# Nanobody design against a limpet fucolectin-1-like protein

The target is a fucolectin-1-like protein from Patella vulgata, possibly a single domain of it: DPWWQVDLQNTYNITSVTISNRVDDKQDVGHRLSDTSIIVYETTPSPSTAFTVCKFIPGIFGCTIRTFECDGVAIGRWVRITKPTDVLTLCEVEVRGTMI

The starting binder is a 126-residue nanobody: QVQLQESGGGLVQAGGSLRLSCAASERTFRINLVGWFRQGPGKEREFAAAIKRLGDSTYYADSVKGRFTISRDNDKNTVYLQMNSLKPDDTAVYYCAANLEVSTGRNVGEGRYEYWGQGTQVTVSS

The predicted pose of the binder on its target:
């Protein structure tokens, strides 16, 4: 399963994640973000590490810049964007939160 | 609430140097983004420089790159803007701005900042 991840170096209350794609006039890159999960880890990520789901993005995500607000409280240090299959293609990811 | 207080402005001749200080009421370790903006007479406020805690990254407008240096001193809760080789076009009110939120993005533009100081005047005479 492909993933993108960042270590924020401190524990934060994660409020939102903005995902932006590089857009060409002729390309449909939005379908590449389908059934994508934004998850948050308090401790070092591993296959067995517990996590909190900030947001699940069902279906195809369009070729745009979008901000996803976490559905509930998401406290952690690492933020991961993952999907179950295929290729994960991201231009930029901006994580926002306040230090605890 | 974060309070920001700029200091170090003044009158300087072209080619000279000034160091601006931005003192924060919050520990600078907890402030993820600090930026300096400036507004010249009759002009819109523009980005000059920024420093992010995450990755210790610095950012500069093309107009000041190589002449200005932004730095952070967490022990003094202060961010500095060292301005060298000053030109009359650098004349402006300089504002310190801050955001407590972590941000992993590269956008350091004006909309990213929650807190603003009152500004300090820098005048560069020819």
């Amino acid at each position: 399963d492909p993933w993108w991840q960042v270590d924020l170096q401190n524990t934060y209350n994660i409020t939102s994640v903005t995902i932006s794609n590089r857009v060409d006039d002729k390309q449909d890159v939005g379908h590449r973000l389908s059934d994508t999960s934004i998850i948050v880890y308090e401790t070092t990520p591993s296959p067995s590490t517990a996590f909190t789901v900030c947001k699940f993005i069902p279906g195809i995500f369009g070729c745009t810049i979008r901000t996803f607000e976490c559905d509930g409280v998401a406290i952690g240090r690492w933020v991961r964007i993952t999907k179950p299959t295929d290729v994960l293609t991201l231009c930029e990811v901006e994580v926002r939160g306040t230090m605890i | 609430q974060v309070q920001l207080q700029e200091s170090g402005g003044g009158l300087v001749q072209a080619g000279g140097s000034l160091r601006l200080s931005c003192a924060a009421s919050e520990r600078t370790f907890r402030i993820n983004l600090v930026g300096w903006f400036r507004q010249g007479p009759g002009k819109e406020r523009e980005f000059a420089a920024a420093i992010k805690r995450l990755g210790d990254s610095t950012y500069y407008a093309d107009s000041v790159k190589g002449r200005f240096t932004i730095s952070r001193d967490n022990d003094k809760n202060t961010v500095y803007l060292q301005m060298n080789s000053l030109k009359p076009d650098d004349t402006a009110v300089y504002y310190c701005a801050a955001n407590l939120e972590v941000s992993t993005g590269r956008n350091v533009g004006e909309g990213r900042y929650e807190y603003w100081g009152q500004g300090t005047q820098v005048t560069v005479s020819s």

Numbering runs sequentially along each chain and follows no antibody scheme. All structures and binding effects here are computed, and none is measured.

The site centres on the target's last strand, E92 to M99, where charged E92, E94 and R96 alternate with V93, V95 and G97. Beside it lie target D7, L8, Q9 and Y12 and, on another strand, T18 and S20.

At the start, the binder's CDR3 follows the last strand. V102 shares a backbone hydrogen bond with target G97, T104 bonds to the backbone of target V93 and V95, and R112 forms a salt bridge with target E94. In CDR2, L54 rests on target L8 and Q9. In CDR1, F29 and R30 meet target M99, and N32 bonds to target Y12.

## CDR3 and its neighbouring loops

The first step combines G55E, T104R and R106K, and predicted binding is greatly reduced. Binder G55 and R106 only graze target Q9 and E92, whereas T104 nestles against target V6 and V95. The variant has no reliable placement. A long, charged arginine may suit the threonine's spot poorly, but this step cannot separate the swaps.

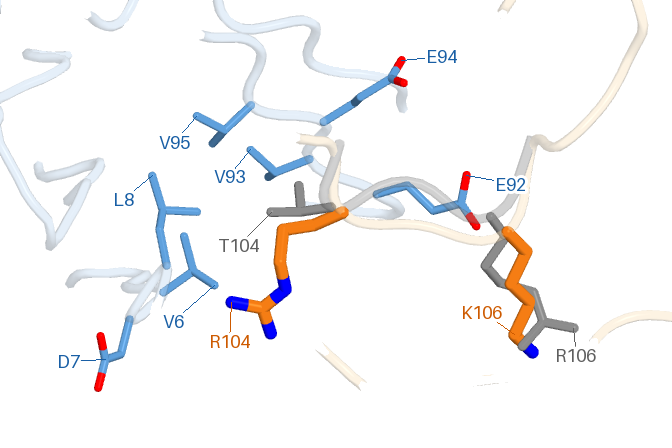
T104R and R106K overlaid on the earlier pose near target V6 and E92 to V95, with old side chains gray, new ones orange and target residues blue. These views use one predicted model apiece and draw its polar contacts as dashes; the text follows the consensus of the predictions, so the two can differ.

R30P, G55I and V102L together are inferior by the score. Before the swaps, binder R30 bonds to the backbone of target M99, G55 skims Q9, and V102 lies against Y12, R96 and G97. Proline removes the arginine's hydrogen-bond donors and the other swaps add bulk, but with the pose uncertain, the cause is too.

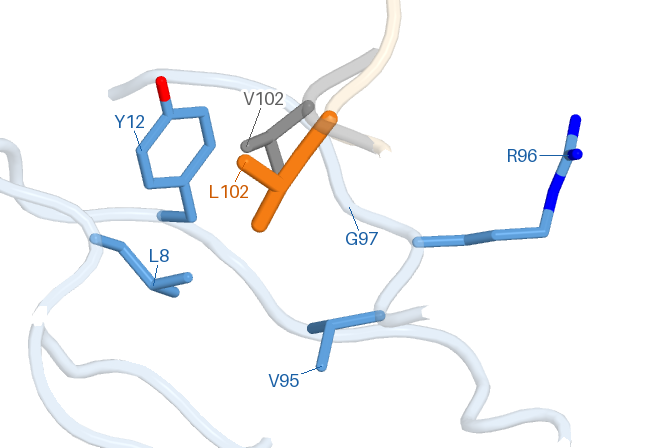
V102L with target L8, Y12 and V95 to G97.

G105P alone reduces predicted binding sharply. The binder's glycine hardly contacts target V93 and E94, and the variant cannot be placed with confidence. Proline restricts the backbone, so it may disturb the shape of this version of CDR3.

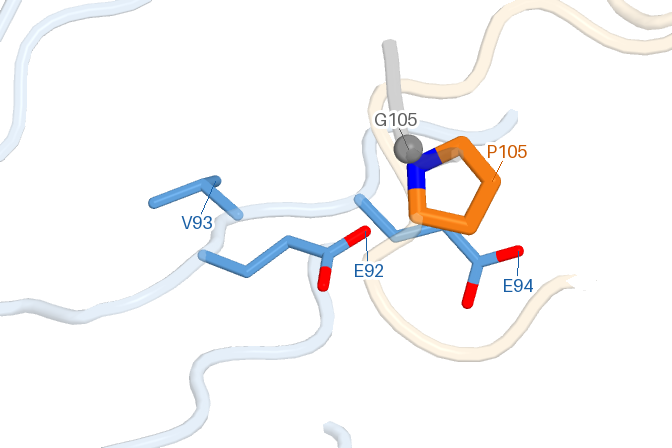
G105P with target E92, V93 and E94.

With F29I, L54F and G105E, the design is far inferior by the score. These swaps alter the binder's contacts with target M99 and with L8 and Q9, and add an acid near target E94. Crowding or charge repulsion could contribute, though no dependable pose shows either.

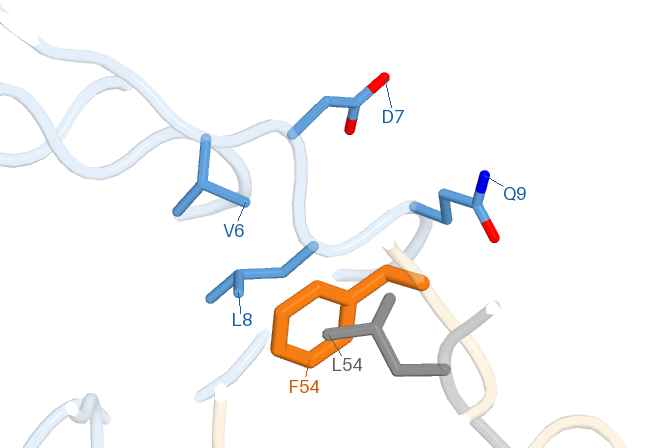
L54F with target V6 to Q9.

Predicted binding is also reduced by R112D. The binder's arginine pairs with target E94, while sitting close to the like-charged R96. The variant's placement is uncertain, but an aspartate cannot keep that salt bridge, which suggests the attraction to E94 outweighs the repulsion from R96.

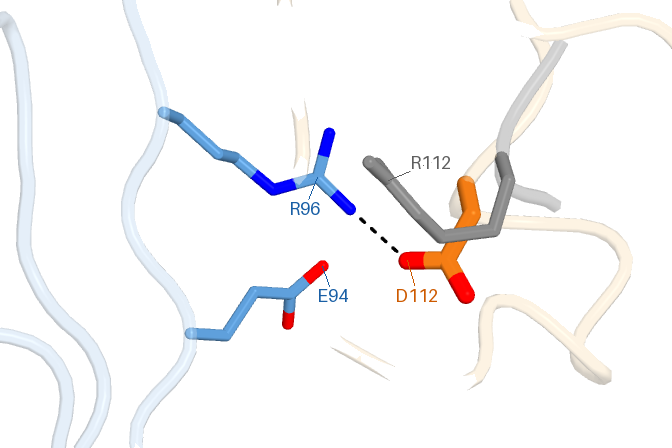
R112D with target E94 and R96.

## CDR2 beside D7 and Q9

G55Y improves predicted binding and is carried forward. Where glycine only brushes target Q9, tyrosine lays its ring against it and hydrogen-bonds to the backbone of target D7. A flat ring with a polar tip plausibly suits this polar edge. Elsewhere, binder T104 gains a backbone-to-backbone bond with target V95, and R106 a salt bridge with E92. Binder F29 and R30 lose their hold on target M99, and V102 leaves R96.

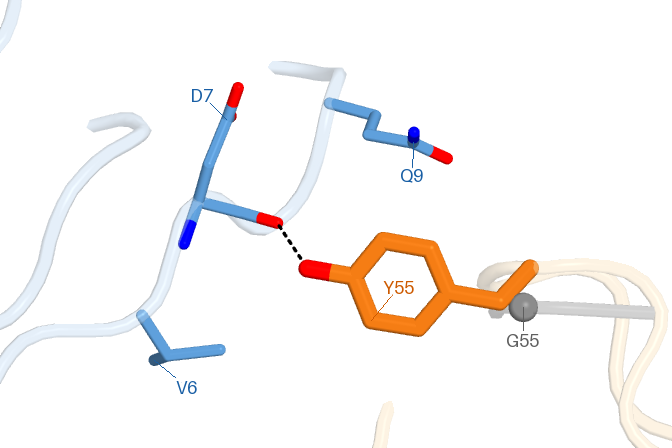
G55Y with target V6, D7 and Q9.

## CDR3 along the last strand

T104R, now on its own, leaves the design far inferior by the score to the best design so far. The binder's threonine touches target V6 and bonds to the backbone of V93 and V95. The arginine variant finds no convincing pose, suggesting that this position needs a compact side chain. This swap could account for the first step's loss.

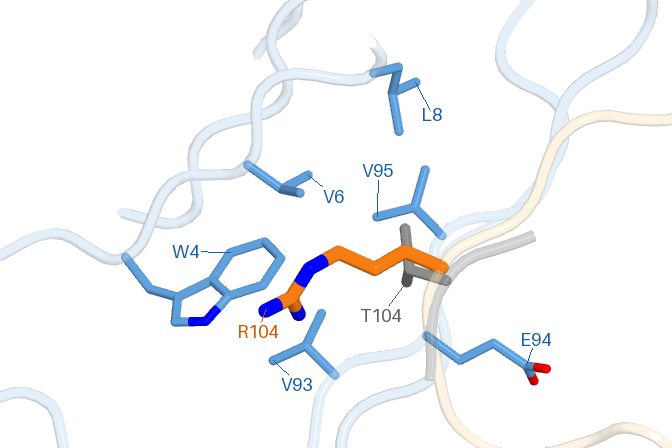
T104R overlaid on the earlier pose, with target W4, V6, L8 and V93 to V95.

Next door, S103T reduces predicted binding. Serine now makes only glancing contact with target E94, V95 and R96, and threonine forms a hydrogen bond to E94. The contacts do not explain the loss.

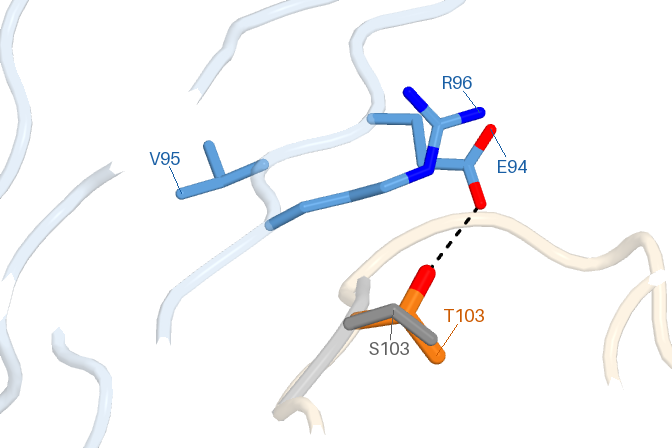
S103T with target E94, V95 and R96.

S103I is superior by the score and is kept. In place of serine's light contacts, isoleucine settles among target L8, Y12, V95, R96 and G97 and shares a backbone hydrogen bond with V95. The loop also shifts: binder E101 takes over the backbone bond to target G97 from V102, which moves off Y12 and onto E94. Binder F29 returns to target M99. The gain probably comes from burying a hydrophobic side chain in a largely nonpolar patch, which the smaller, polar threonine does not fill.

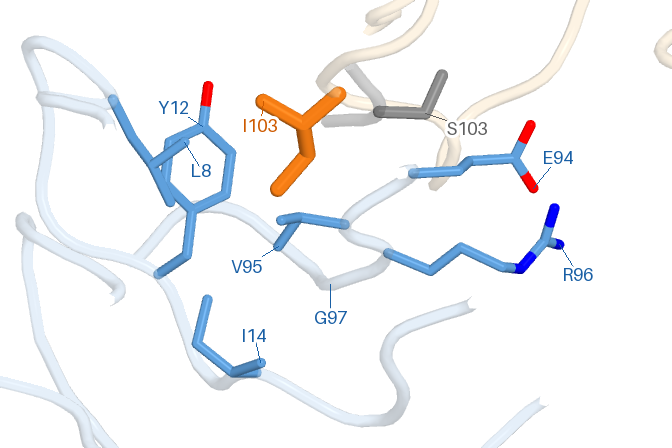
S103I with target L8, Y12, I14 and E94 to G97.

I103E brings a large reduction in predicted binding. Glutamate forms a salt bridge with target R96, but it lies near the like-charged E94 and gives up isoleucine's packing. The backbone bond to target G97 reverts from binder E101 to V102. An ion pair appears to be a poor substitute for filling the patch.

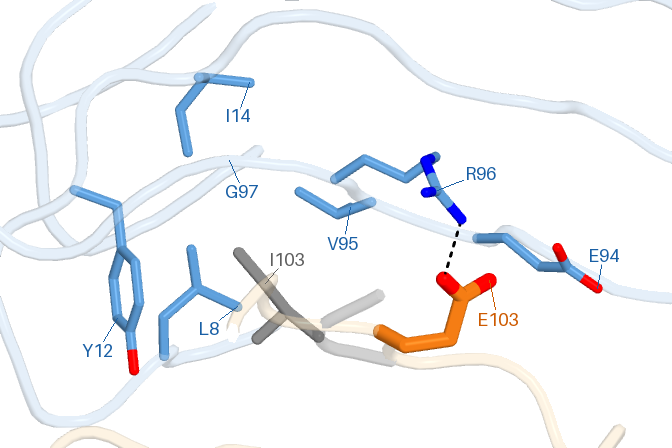
I103E with target L8, Y12, I14 and E94 to G97.

## Around Y12 and the end of the strand

Predicted binding is essentially unchanged by F29N, so F29 stays. Asparagine makes no lasting contact where phenylalanine touches target M99, and binder N32 loses its bond to target Y12. Both interactions seem dispensable here.

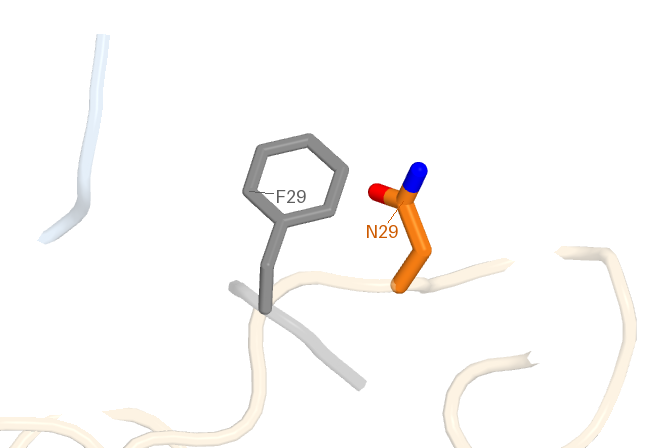
F29N with the old binder overlaid on the new pose and no target residue near enough to draw.

N32F is inferior by the score. It trades the hydrogen bond to target Y12 for ring contacts with Y12 and M99. Binder Y55 gains a bond to target Q9, but E101 loses its packing against G97 and T98, and T104 leaves V6. The larger ring may be nudging CDR3 out of its seat.

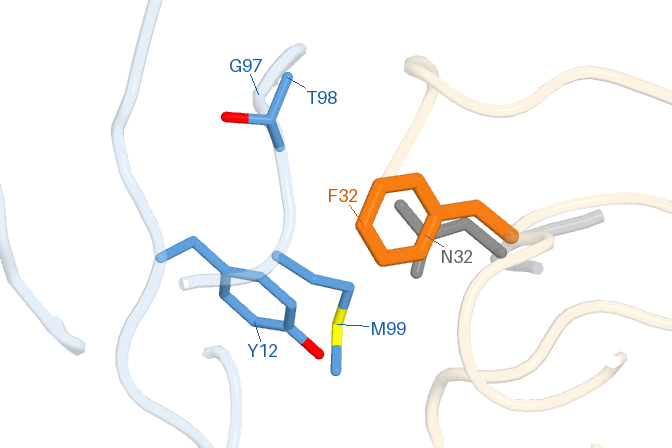
N32F with target Y12 and G97 to M99.

E101S leaves predicted binding about level and is not adopted. Serine loses glutamate's salt bridge with target R96 and its packing along R96 to T98, yet keeps the backbone bond to G97. The backbone seems to be what counts at this position.

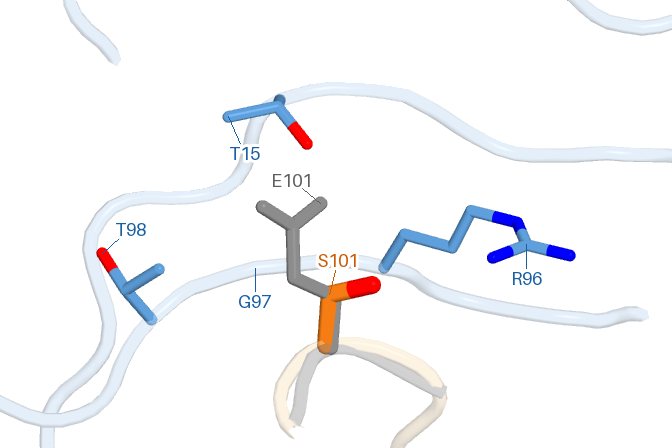
E101S with target T15 and R96 to T98.

L100Q likewise leaves predicted binding unchanged, and L100 remains. Both side chains sit at the fringe, scarcely reaching target G97. New hydrogen bonds from binder N32 to the backbone of target G97, and from E101 to T15, bring no clear benefit.

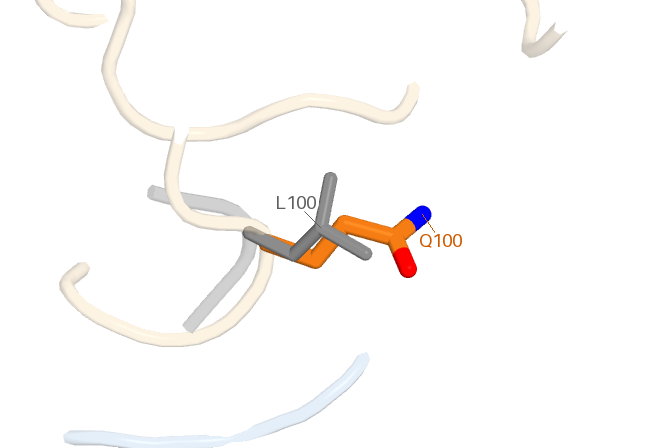
L100Q, with no target residue near enough to draw.

## The two flanks: L8 and Q9, T18 and S20

With L54V, predicted binding is reduced. The binder's leucine rests firmly on target L8 and Q9, while valine only skims these and nearby D7 and Y12. Binder T104 also loses touch with target V6. Valine is probably too short to reach.

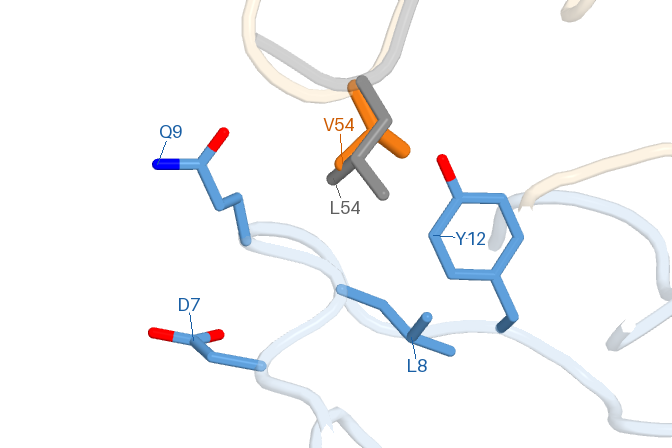
L54V with target D7, L8, Q9 and Y12.

The combination of V102L, G105P and R106F improves predicted binding, and all three swaps are carried forward. Binder L102 keeps valine's contacts with target E94 and R96, and P105, like the glycine, stays marginal. F106 gives up arginine's salt bridge and backbone bond with target E92. Instead it spreads over target T18, S20 and E92 to E94, and makes a backbone hydrogen bond to E94. Elsewhere, binder N32 switches from target Y12 to the G97 backbone, Y55 bonds to Q9, and T104 loses its packing against V6 and V95.

The ring's broad footprint is a plausible source of the gain, but no variant isolates it. G105P, so costly alone in the starting design, is accommodated here, so its effect seems to depend on the surrounding sequence.

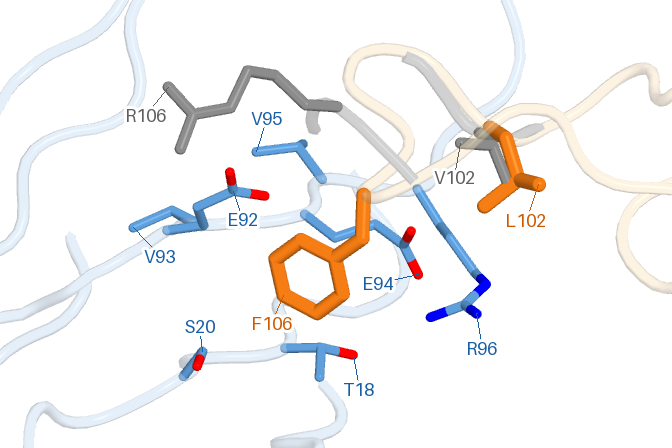
R106F and V102L with target T18, S20 and E92 to R96.

L54H is level by the score with the best design so far and is set aside. Histidine preserves the contacts with target L8 and Q9 and adds a hydrogen bond to the D7 backbone, with no evident advantage.

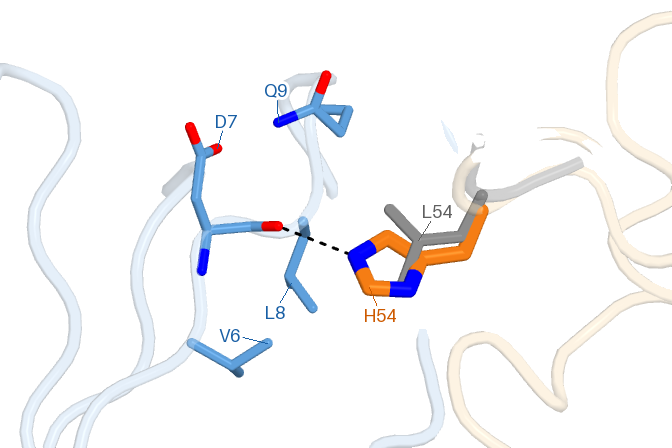
L54H with target V6 to Q9.

Nor does L54I change predicted binding appreciably, and L54 stays. Isoleucine holds target L8 but lets go of Q9. Taken with valine and histidine, this suggests that reaching L8 matters most.

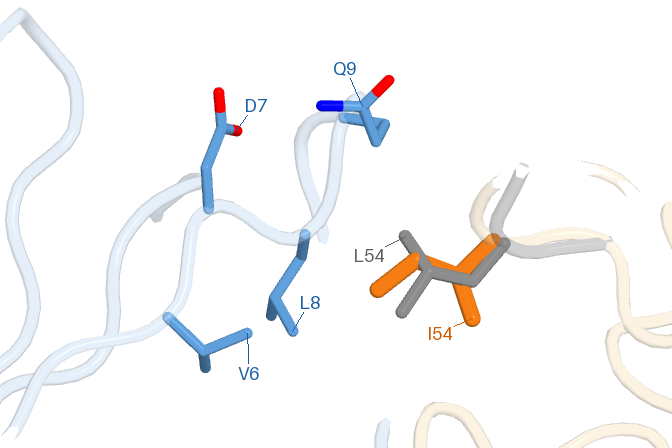
L54I with target V6 to Q9.

## CDR1 and the centre of CDR3

L33R, I103S and T104V together reduce predicted binding greatly, and no trustworthy pose emerges. Binder L33 has no stable target contact beforehand. Serine undoes the hydrophobic fill at 103, and valine lacks the hydroxyl that T104 can offer the backbone of target V93 and V95. The earlier comparison of serine with isoleucine makes I103S a likely contributor, though the other swaps may share the cost.

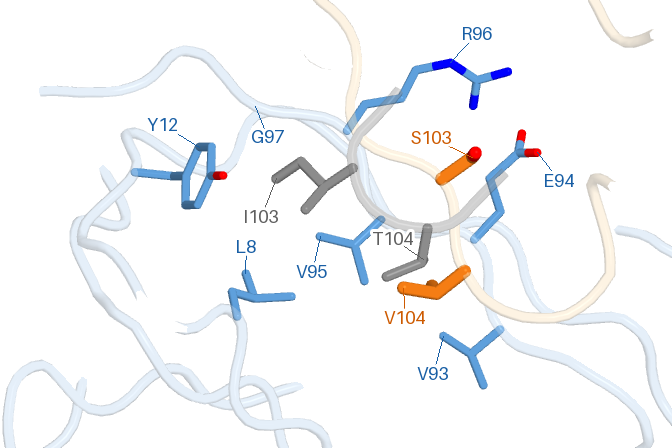
I103S and T104V overlaid on the earlier pose, with target L8, Y12 and V93 to G97.

## The resulting interface

The best design overall carries G55Y, V102L, S103I, G105P and R106F: QVQLQESGGGLVQAGGSLRLSCAASERTFRINLVGWFRQGPGKEREFAAAIKRLYDSTYYADSVKGRFTISRDNDKNTVYLQMNSLKPDDTAVYYCAANLELITPFNVGEGRYEYWGQGTQVTVSS

Its predicted binding is far superior to that of the start, and the modelled interface is moderately confident.

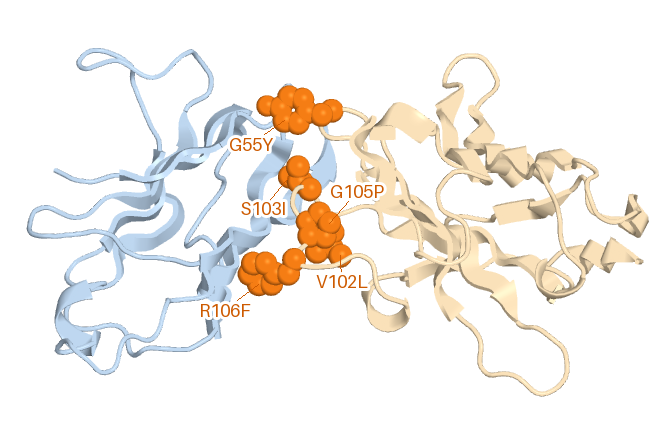
The whole final complex, with the target pale blue, the binder pale orange and side chains that differ from the start as orange spheres.

The predictions favor a CDR3 that pairs its backbone with the target's last strand, through binder positions 101, 103 and 104 at target G97 and V95. They favor hydrophobic isoleucine at 103, filling the patch by target L8, Y12 and V95, with compact threonine at 104 and arginine at 112 facing target E94. Phenylalanine at 106 covers target T18 and S20, but is supported only together with L102 and P105. In CDR2, they favor tyrosine at 55 against target Q9, and a side chain at 54 long enough to reach target L8. Binder positions 29, 100 and 101 tolerate the polar replacements tried.

The predictions argue against small polar or acidic residues at 103, arginine at 104, aspartate at 112, phenylalanine at 32 and valine at 54. Proline at 105 is risky outside the sequence context in which it is tolerated. Across these steps, an extra hydrogen bond or salt bridge is not enough to improve predicted binding, while each gain comes with a larger side chain covering more of the target.